The target is the CRISPR-associated endonuclease Cas2 from bacteria.

Target sequence: MYAIAYDLNTDAAERHGAWAKIARVLESHGFCRQQGSVFYGDENTSAMTCARAVLELYDKYPWFWEVVRDMRMLRISEQDDLLAIVPNRLRLDQQDAA

Starting minibinder sequence: MNVEELIKKIESYSDEKKKEIKKELEEYANKYDKKPPFLSPIDEKKQLAAYFLSVIIDPDASPAMKLAAKKFLLGLEGLEEDGSLDELIKIVLN

This is the structural model for those sequences.
Amino acid sequence: MYAIAYDLNTDAAERHGAWAKIARVLESHGFCRQQGSVFYGDENTSAMTCARAVLELYDKYPWFWEVVRDMRMLRISEQDDLLAIVPNRLRLDQQDAA
Amino acid sequence: MNVEELIKKIESYSDEKKKEIKKELEEYANKYDKKPPFLSPIDEKKQLAAYFLSVIIDPDASPAMKLAAKKFLLGLEGLEEDGSLDELIKIVLN
Repeated sequence: MYAIAYDLNTDAAERHGAWAKIARVLESHGFCRQQGSVFYGDENTSAMTCARAVLELYDKYPWFWEVVRDMRMLRISEQDDLLAIVPNRLRLDQQDAA
Repeated sequence: MNVEELIKKIESYSDEKKKEIKKELEEYANKYDKKPPFLSPIDEKKQLAAYFLSVIIDPDASPAMKLAAKKFLLGLEGLEEDGSLDELIKIVLN
């Protein structure tokens, strides 16, 4: 699974309404927001999916180069929800009562 | 031949030749879509390079899109090593 993570200049992003506009473009390419500026694709996304989305941002929004401070493509093979790990282990330990 | 020379070469072609090369670059990039979840680092760069070249050569792509594609393509490291550009050079010079 590929993900896109980015960092924007806050003042410039507010002037252009960039947060919503960038999110809309990423969502149109099949990405879903996981955290504020982190969007995950699905099993069908590729590096080309990421490239198409970022080129559309440059094409559609002339201000994008002024707003974006950093944008990364991440290759994610596995992830764990750290907040969920403890409940599962606690259930097993409680059953054993050791 | 390096990435800068490839860009200049594709930009020098007639619109008819550009359409032919664009189609071949897209076919090259698309052959990677059926691989396991992740390509090797160099194969991913080859896929991206073919895609960016297909944008640069597309007469219908906006100047902003072409400029971004050029910048991303020139930023891909390792393409000029170990014959990694050979297949793309063959496509462009065909």

Every structure and every effect on binding described here comes from computation rather than experiment.

## Mutant 1

Should a binder with Y to K at position 51, F to I at position 52 and F to L at position 72 be considered a gain-of-binding mutant? No, it is predicted to lose binding heavily, and the starting design remains the incumbent.

The three original rings cover a target helix: Y51 lies against its M48, A51, R52 and L55, F52 against A51 and L55, and F72 against V54, L55 and Y58. The mutant cannot be placed reliably on the target. Losing that aromatic cover is a likely cause, though no single change can be blamed.

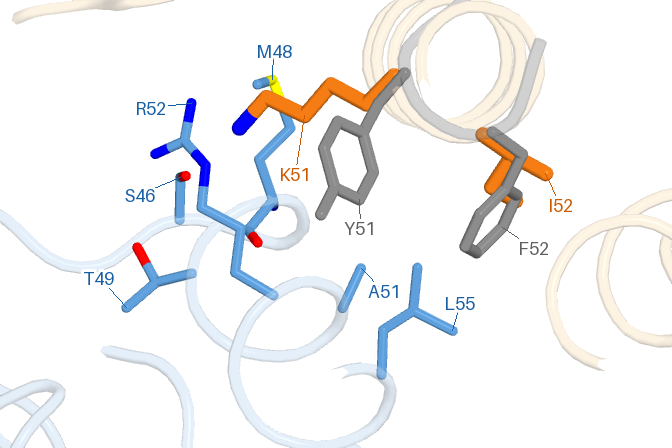
Y to K at position 51 and F to I at position 52 are overlaid on the earlier pose, with old side chains gray, new ones orange and target residues, including M48, A51, R52 and L55, blue. Each close-up shows one of several predicted models, with close polar atoms joined by dashes; the text counts only contacts that most of the models share.

## Mutant 2

In your view, does M to K at position 65 make the binder stick better? No, predicted binding stays roughly where it was, and the change is not kept.

Like methionine, lysine rests against target L55 and D59, while binder A29 loses touch with target M48. Lysine's long hydrocarbon stem probably stands in for methionine, with no evident benefit from its charge.

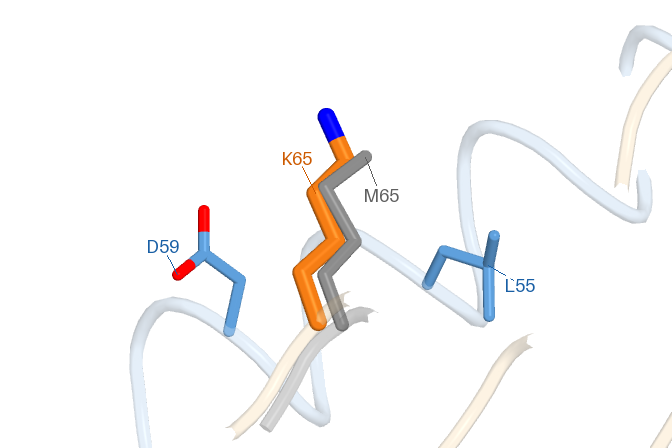
M to K at position 65 is shown beside target L55 and D59.

## Mutant 3

Does F to W at position 72 hurt binding? No, modelled binding is essentially unchanged, and the incumbent stays.

Tryptophan keeps target V54 and L55 but trades Y58 for A51, and binder A68 picks up target L55. The site seems to accept a larger ring without rewarding it.

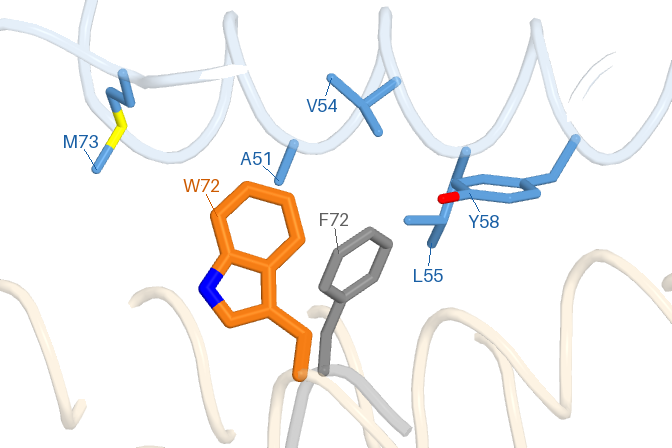
F to W at position 72 is shown among target A51, V54, L55, Y58 and M73.

## Mutant 4

How would you characterise the impact on the bound state of F to L at position 38, Y to W at position 51 and A to L at position 64? The modelled complex is destabilised, so all three are dropped.

Binder F38 lies against target M1, Y2, R75, I76 and S77, whereas leucine only grazes Y2 and R75. W51 holds target M48 and R52 but gives up A51 and L55. These losses may outweigh L64's new contact with target P62 and a hydrogen bond from binder N30 to target R52.

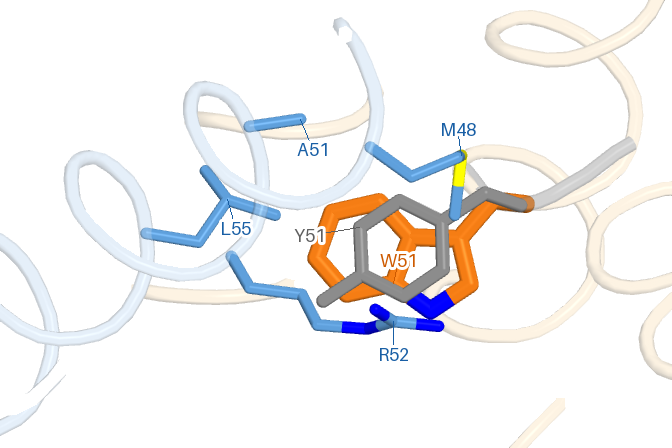
Y to W at position 51 is shown with target M48, A51, R52 and L55.

## Mutant 5

Should A to F at position 64 count as a gain-of-binding change? No, it loses predicted binding, and alanine stays.

Both side chains merely brush target Y58, and the contact between binder A29 and target M48 disappears. The ring apparently adds bulk without finding a surface to settle on.

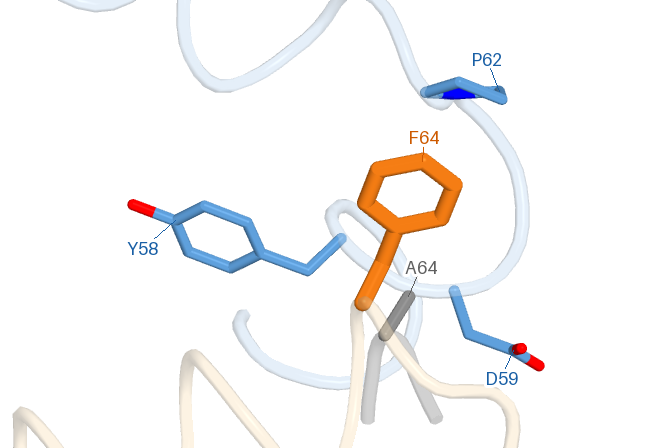
A to F at position 64 appears near target Y58, D59 and P62.

## Mutant 6

Would you say F to K at position 52 makes the binder stick better? No, it makes predicted binding far worse and is discarded.

F52, in the binder's third helix, meets target A51 and L55, and with lysine no dependable bound arrangement emerges. Burying a charge against these nonpolar side chains is probably costly, since neither can replace the water it must shed.

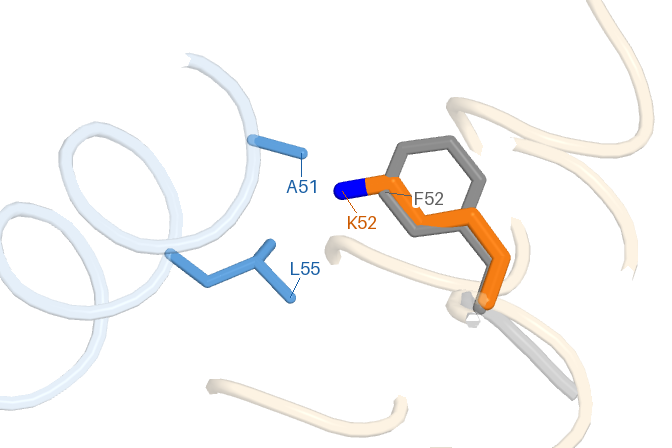
F to K at position 52 is overlaid on the earlier pose beside target A51 and L55.

## Mutant 7

Do A to V at position 29, L to H at position 39 and Q to K at position 47 hurt binding? Yes, they are predicted to hurt it, and none is kept.

V29 still meets target M48, but K47 scarcely reaches it, and H39 lacks leucine's backbone hydrogen bond to target R75. Binder F38 also loses target M1, Y2 and R75, although A68 gains target W65. A loosened binder loop may contribute, but the three effects cannot be separated.

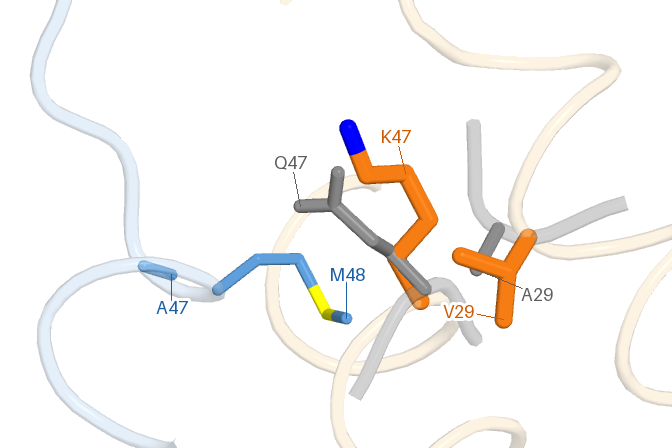
Q to K at position 47 and A to V at position 29 are shown with target A47 and M48.

## Mutant 8

What does F to R at position 52 do to the bound state? It strongly destabilises the computed complex, so phenylalanine stays.

Arginine loses target L55 and only skims A51, while binder A29 parts from target M48. Two positively charged replacements have now fared badly, suggesting that this patch needs a hydrophobic partner.

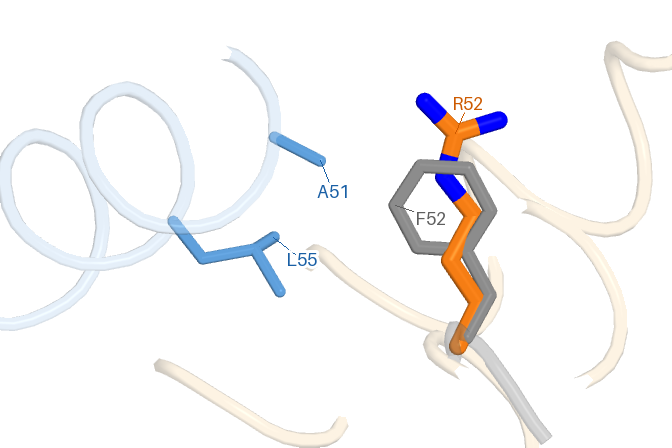
F to R at position 52 is shown facing target A51 and L55.

## Mutant 9

Do N to L at position 30, L to G at position 48 and A to K at position 64 make a gain-of-binding mutant? No, predicted binding falls sharply, and the incumbent stands.

In the incumbent, N30 lightly touches target M48 and R52, A64 grazes target Y58, and L48 sits against target A47. The mutant has no trustworthy placement. Glycine removes a packing side chain and can weaken a helix, making it a plausible but unproven culprit.

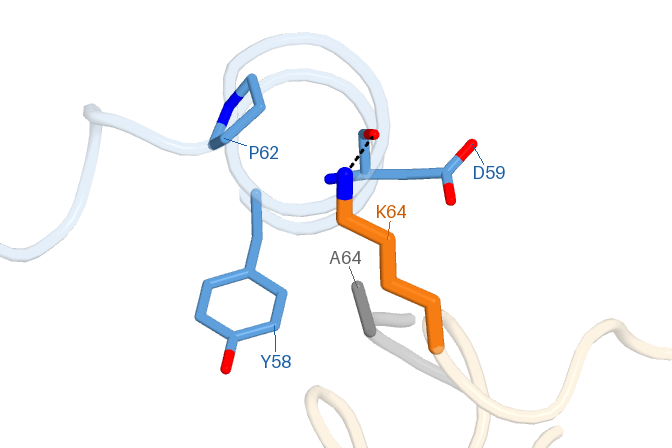
A to K at position 64 is shown near target Y58, D59 and P62.

## Mutant 10

I would appreciate your view: does A to L at position 29 make the binder stick better? No, computed binding stays about level, and alanine is retained.

Either residue reaches from the binder's second helix to target M48. Leucine finds no additional partner, which may be why its size brings no advantage.

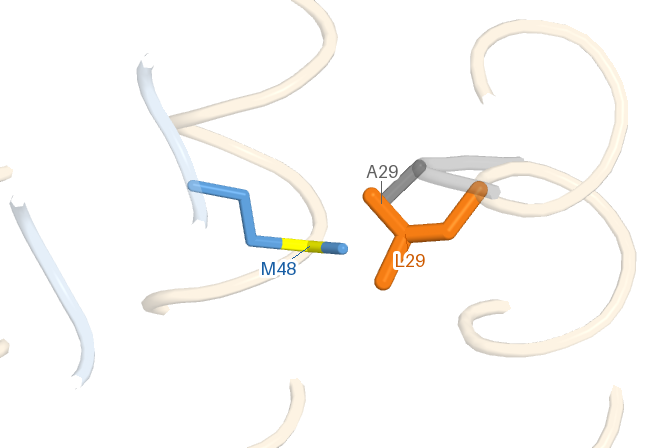
A to L at position 29 appears beside target M48.

## Mutant 11

Do Q to R at position 47, L to G at position 48 and Y to K at position 51 hurt binding? Yes, the predicted damage is large, and the mutant is set aside.

The original residues, all in the binder's third helix, together cover target A47, M48, A51, R52 and L55. No convincing complex is found after the changes. Stripping away nonpolar surface while adding positive charge near target R52 could explain this.

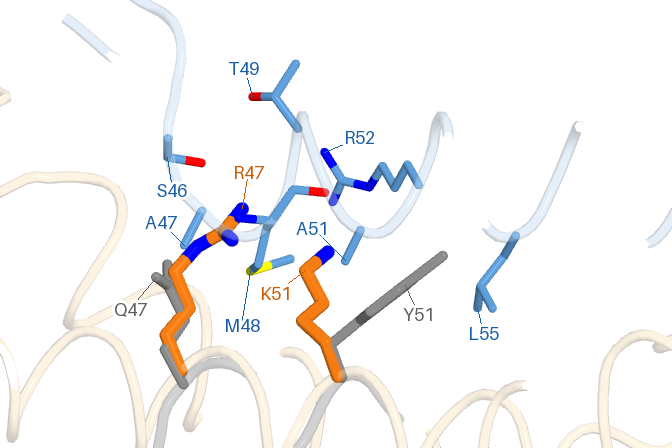
Y to K at position 51 and Q to R at position 47 are overlaid on the earlier pose near target A47, M48, A51, R52 and L55.

## Mutant 12

How would you characterise the bound state after E to V at position 26, F to P at position 38 and M to K at position 65? It is predicted to be stabilised, and this mutant becomes the incumbent.

The contacts do not explain the gain. Position 26 has no lasting target partner before or after, and P38 gives up phenylalanine's contacts around target Y2 and R75. K65 keeps target L55 and D59, while binder A29 loses target M48. Proline might stiffen the loop, but only the lysine has been tried alone, and it was neutral.

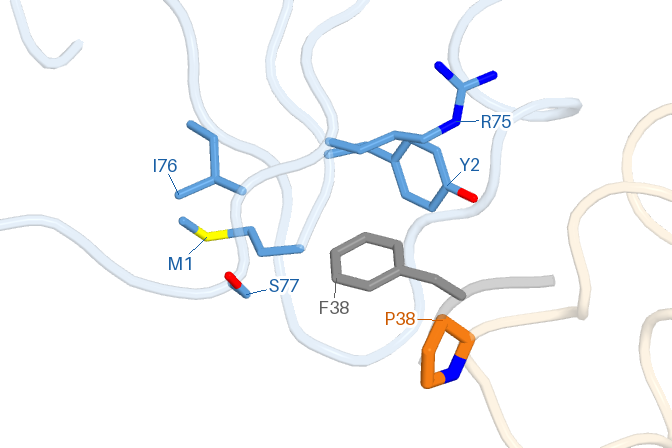
F to P at position 38 is shown with target M1, Y2, R75, I76 and S77.

## Mutant 13

Should E to Q at position 44 be considered a gain-of-binding change? No, it is expected to lose binding, so glutamate stays.

Binder E44 hydrogen-bonds to target Y2, lies against Y2, A47 and R75, and forms a salt bridge with R75. Glutamine keeps only the hydrogen bond and the A47 contact, although binder A29 regains target M48. Because the two side chains are so similar in shape, the negative charge is probably what matters.

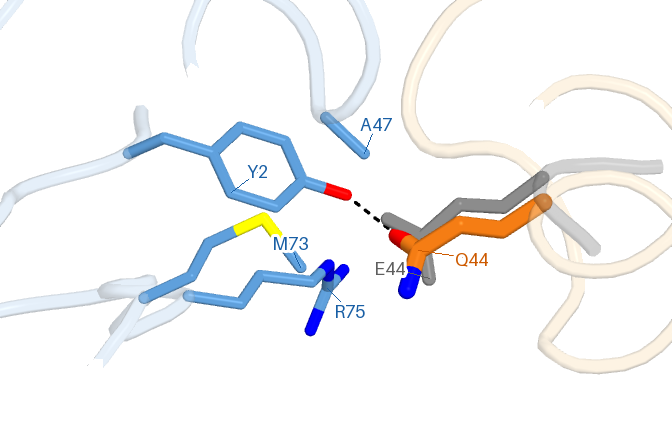
E to Q at position 44 is shown among target Y2, A47, M73 and R75.

## Mutant 14

Do you think P to Q at position 37 makes the binder stick better? Yes, it improves predicted binding and is carried forward.

Proline in this loop hardly reaches target E43, whereas glutamine settles against target S46. Binder D33 gains a hydrogen bond to that serine, P38 meets target Y2, and A29 recovers target M48. A longer, less constrained residue may let the whole loop fit more closely.

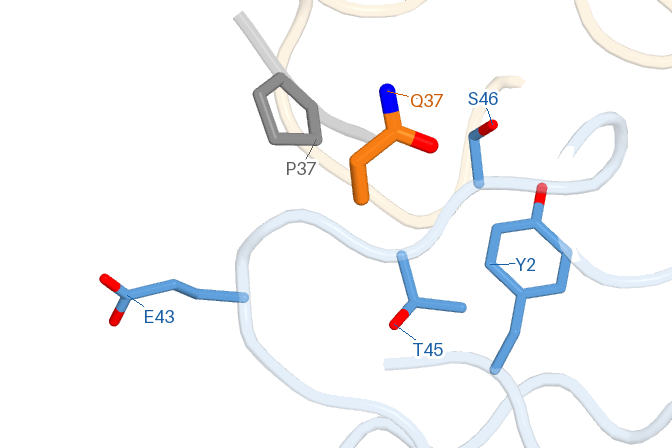
P to Q at position 37 appears with target Y2, E43, T45 and S46.

## Mutant 15

Does D to Y at position 33 hurt binding? No, it is predicted to help, and it joins the incumbent.

Aspartate, in the binder's second helix, offers a hydrogen bond to target S46. Tyrosine instead lies against S46 and M48 and hydrogen-bonds to both the backbone and side chain of target T49. Binder Q37 gains target T45, and both Q37 and Q47 now hydrogen-bond to target S46. A ring tipped with a hydroxyl seems well suited to this partly greasy, partly polar surface.

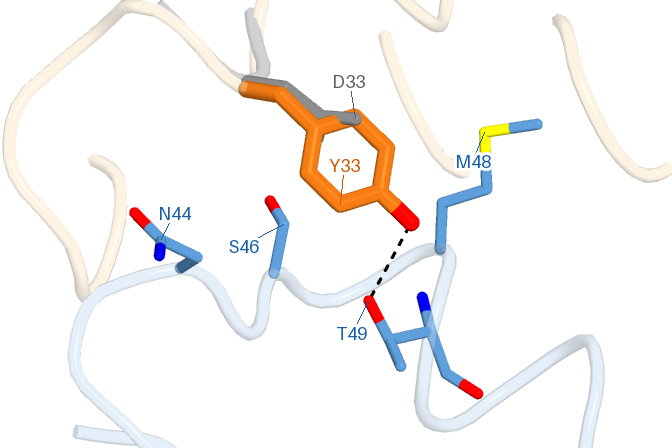
D to Y at position 33 is shown with target N44, S46, M48 and T49.

## Mutant 16

How would you describe the impact of Q to R at position 47 on the bound state? The modelled complex is greatly destabilised, and glutamine stays.

Binder Q47 hydrogen-bonds to target S46 and to the backbone of A47 and M48, where a target helix begins. Arginine keeps the S46 bond and still touches M48, but loses the backbone bonds. Binder A29 and Y33 also lose packing, despite new hydrogen bonds from binder L39 and E44. Glutamine's amide probably fits the helix end in a way the longer, charged group cannot.

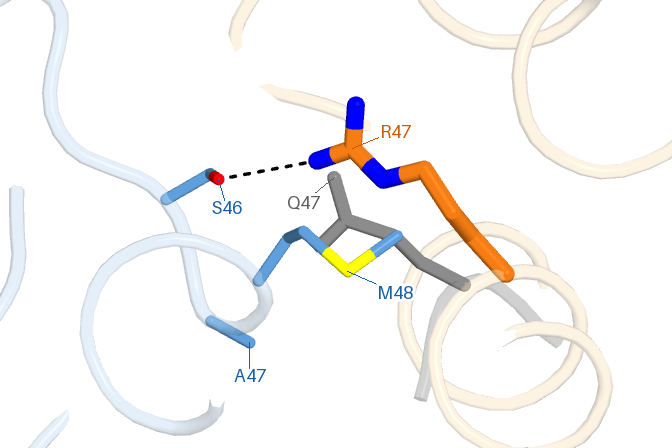
Q to R at position 47 is shown beside target S46, A47 and M48.

## Mutant 17

Is Y to K at position 32 a gain-of-binding change? No, it brings a large predicted loss and is not kept.

Binder Y32 only brushes target S46, and lysine has no persistent partner. Its neighbour Y33, however, loses its packing against target S46 and M48 and its bond to the T49 backbone. Y32 may therefore act indirectly, by holding that neighbour in place.

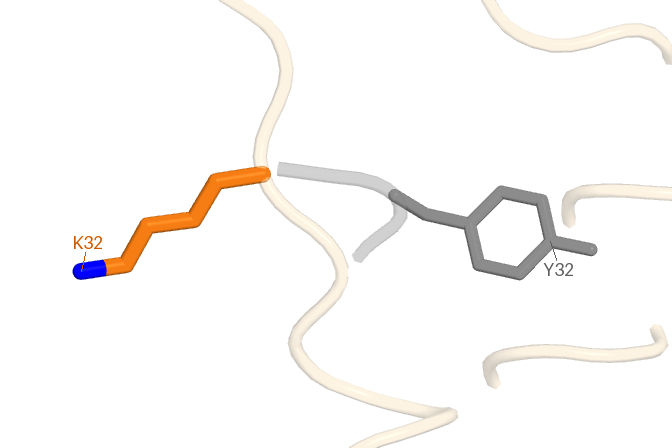
Y to K at position 32 is shown with the old binder overlaid on the new pose and no target residue close enough to draw.

## Mutant 18

In your judgement, does Q to L at position 47 make the binder stick better? No, computed binding is far worse, and the incumbent stands.

Leucine still touches target M48, but its side chain cannot hydrogen-bond to S46 or the target backbone. Binder Y33 also loses its bonds to target T49, and A29 loses target M48. As with arginine, packing appears unable to replace well-placed hydrogen bonds.

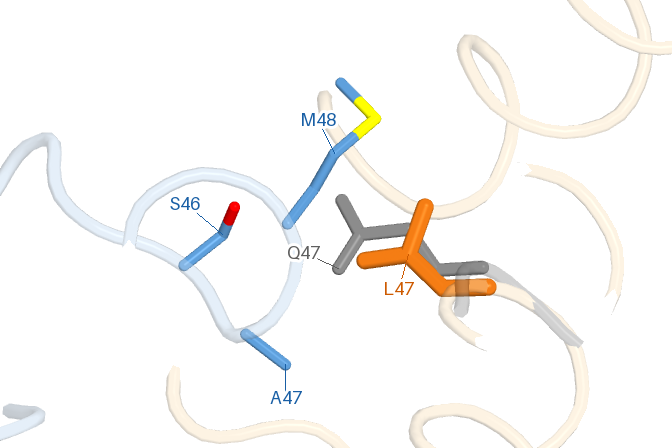
Q to L at position 47 appears beside target S46, A47 and M48.

## The resulting design

The best design is mutant 15, which is predicted to bind far better than the start. It carries E to V at position 26, D to Y at position 33, P to Q at position 37, F to P at position 38 and M to K at position 65.

Final sequence: MNVEELIKKIESYSDEKKKEIKKELVEYANKYYKKPQPLSPIDEKKQLAAYFLSVIIDPDASPAKKLAAKKFLLGLEGLEEDGSLDELIKIVLN

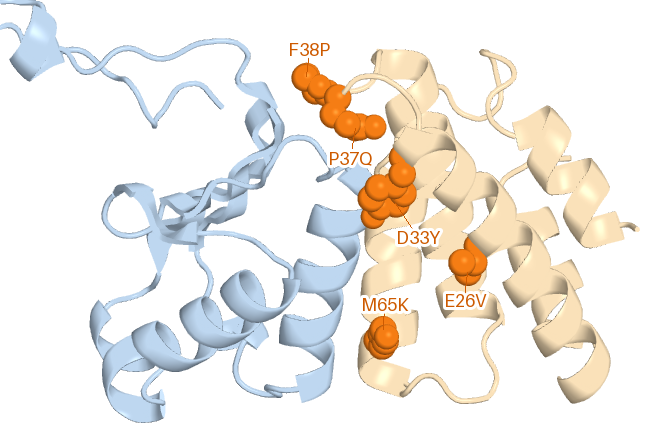
The whole final complex is shown with the target pale blue, the binder pale orange and the side chains that differ from the start as orange spheres.

## What Cas2 wants from a binder

The predictions favour aromatic residues at binder positions 51, 52 and 72, covering the target helix from M48 to Y58, with binder L48 beside target A47. Around the start of that helix they favour precise polar partners: binder Q47 for the target backbone, Y33 for T49 and Q37 for S46, with binder Y32 as a likely support. At position 44 they prefer a negative charge facing target R75.

There is some latitude, since leucine at 29, lysine at 65 and tryptophan at 72 each leave predicted binding about level. The predictions disfavour a positive charge at 52, a bulky ring at 64, lysine at 32, loss of the charge at 44, and replacements at 47 that give up the hydrogen bonds to the target backbone.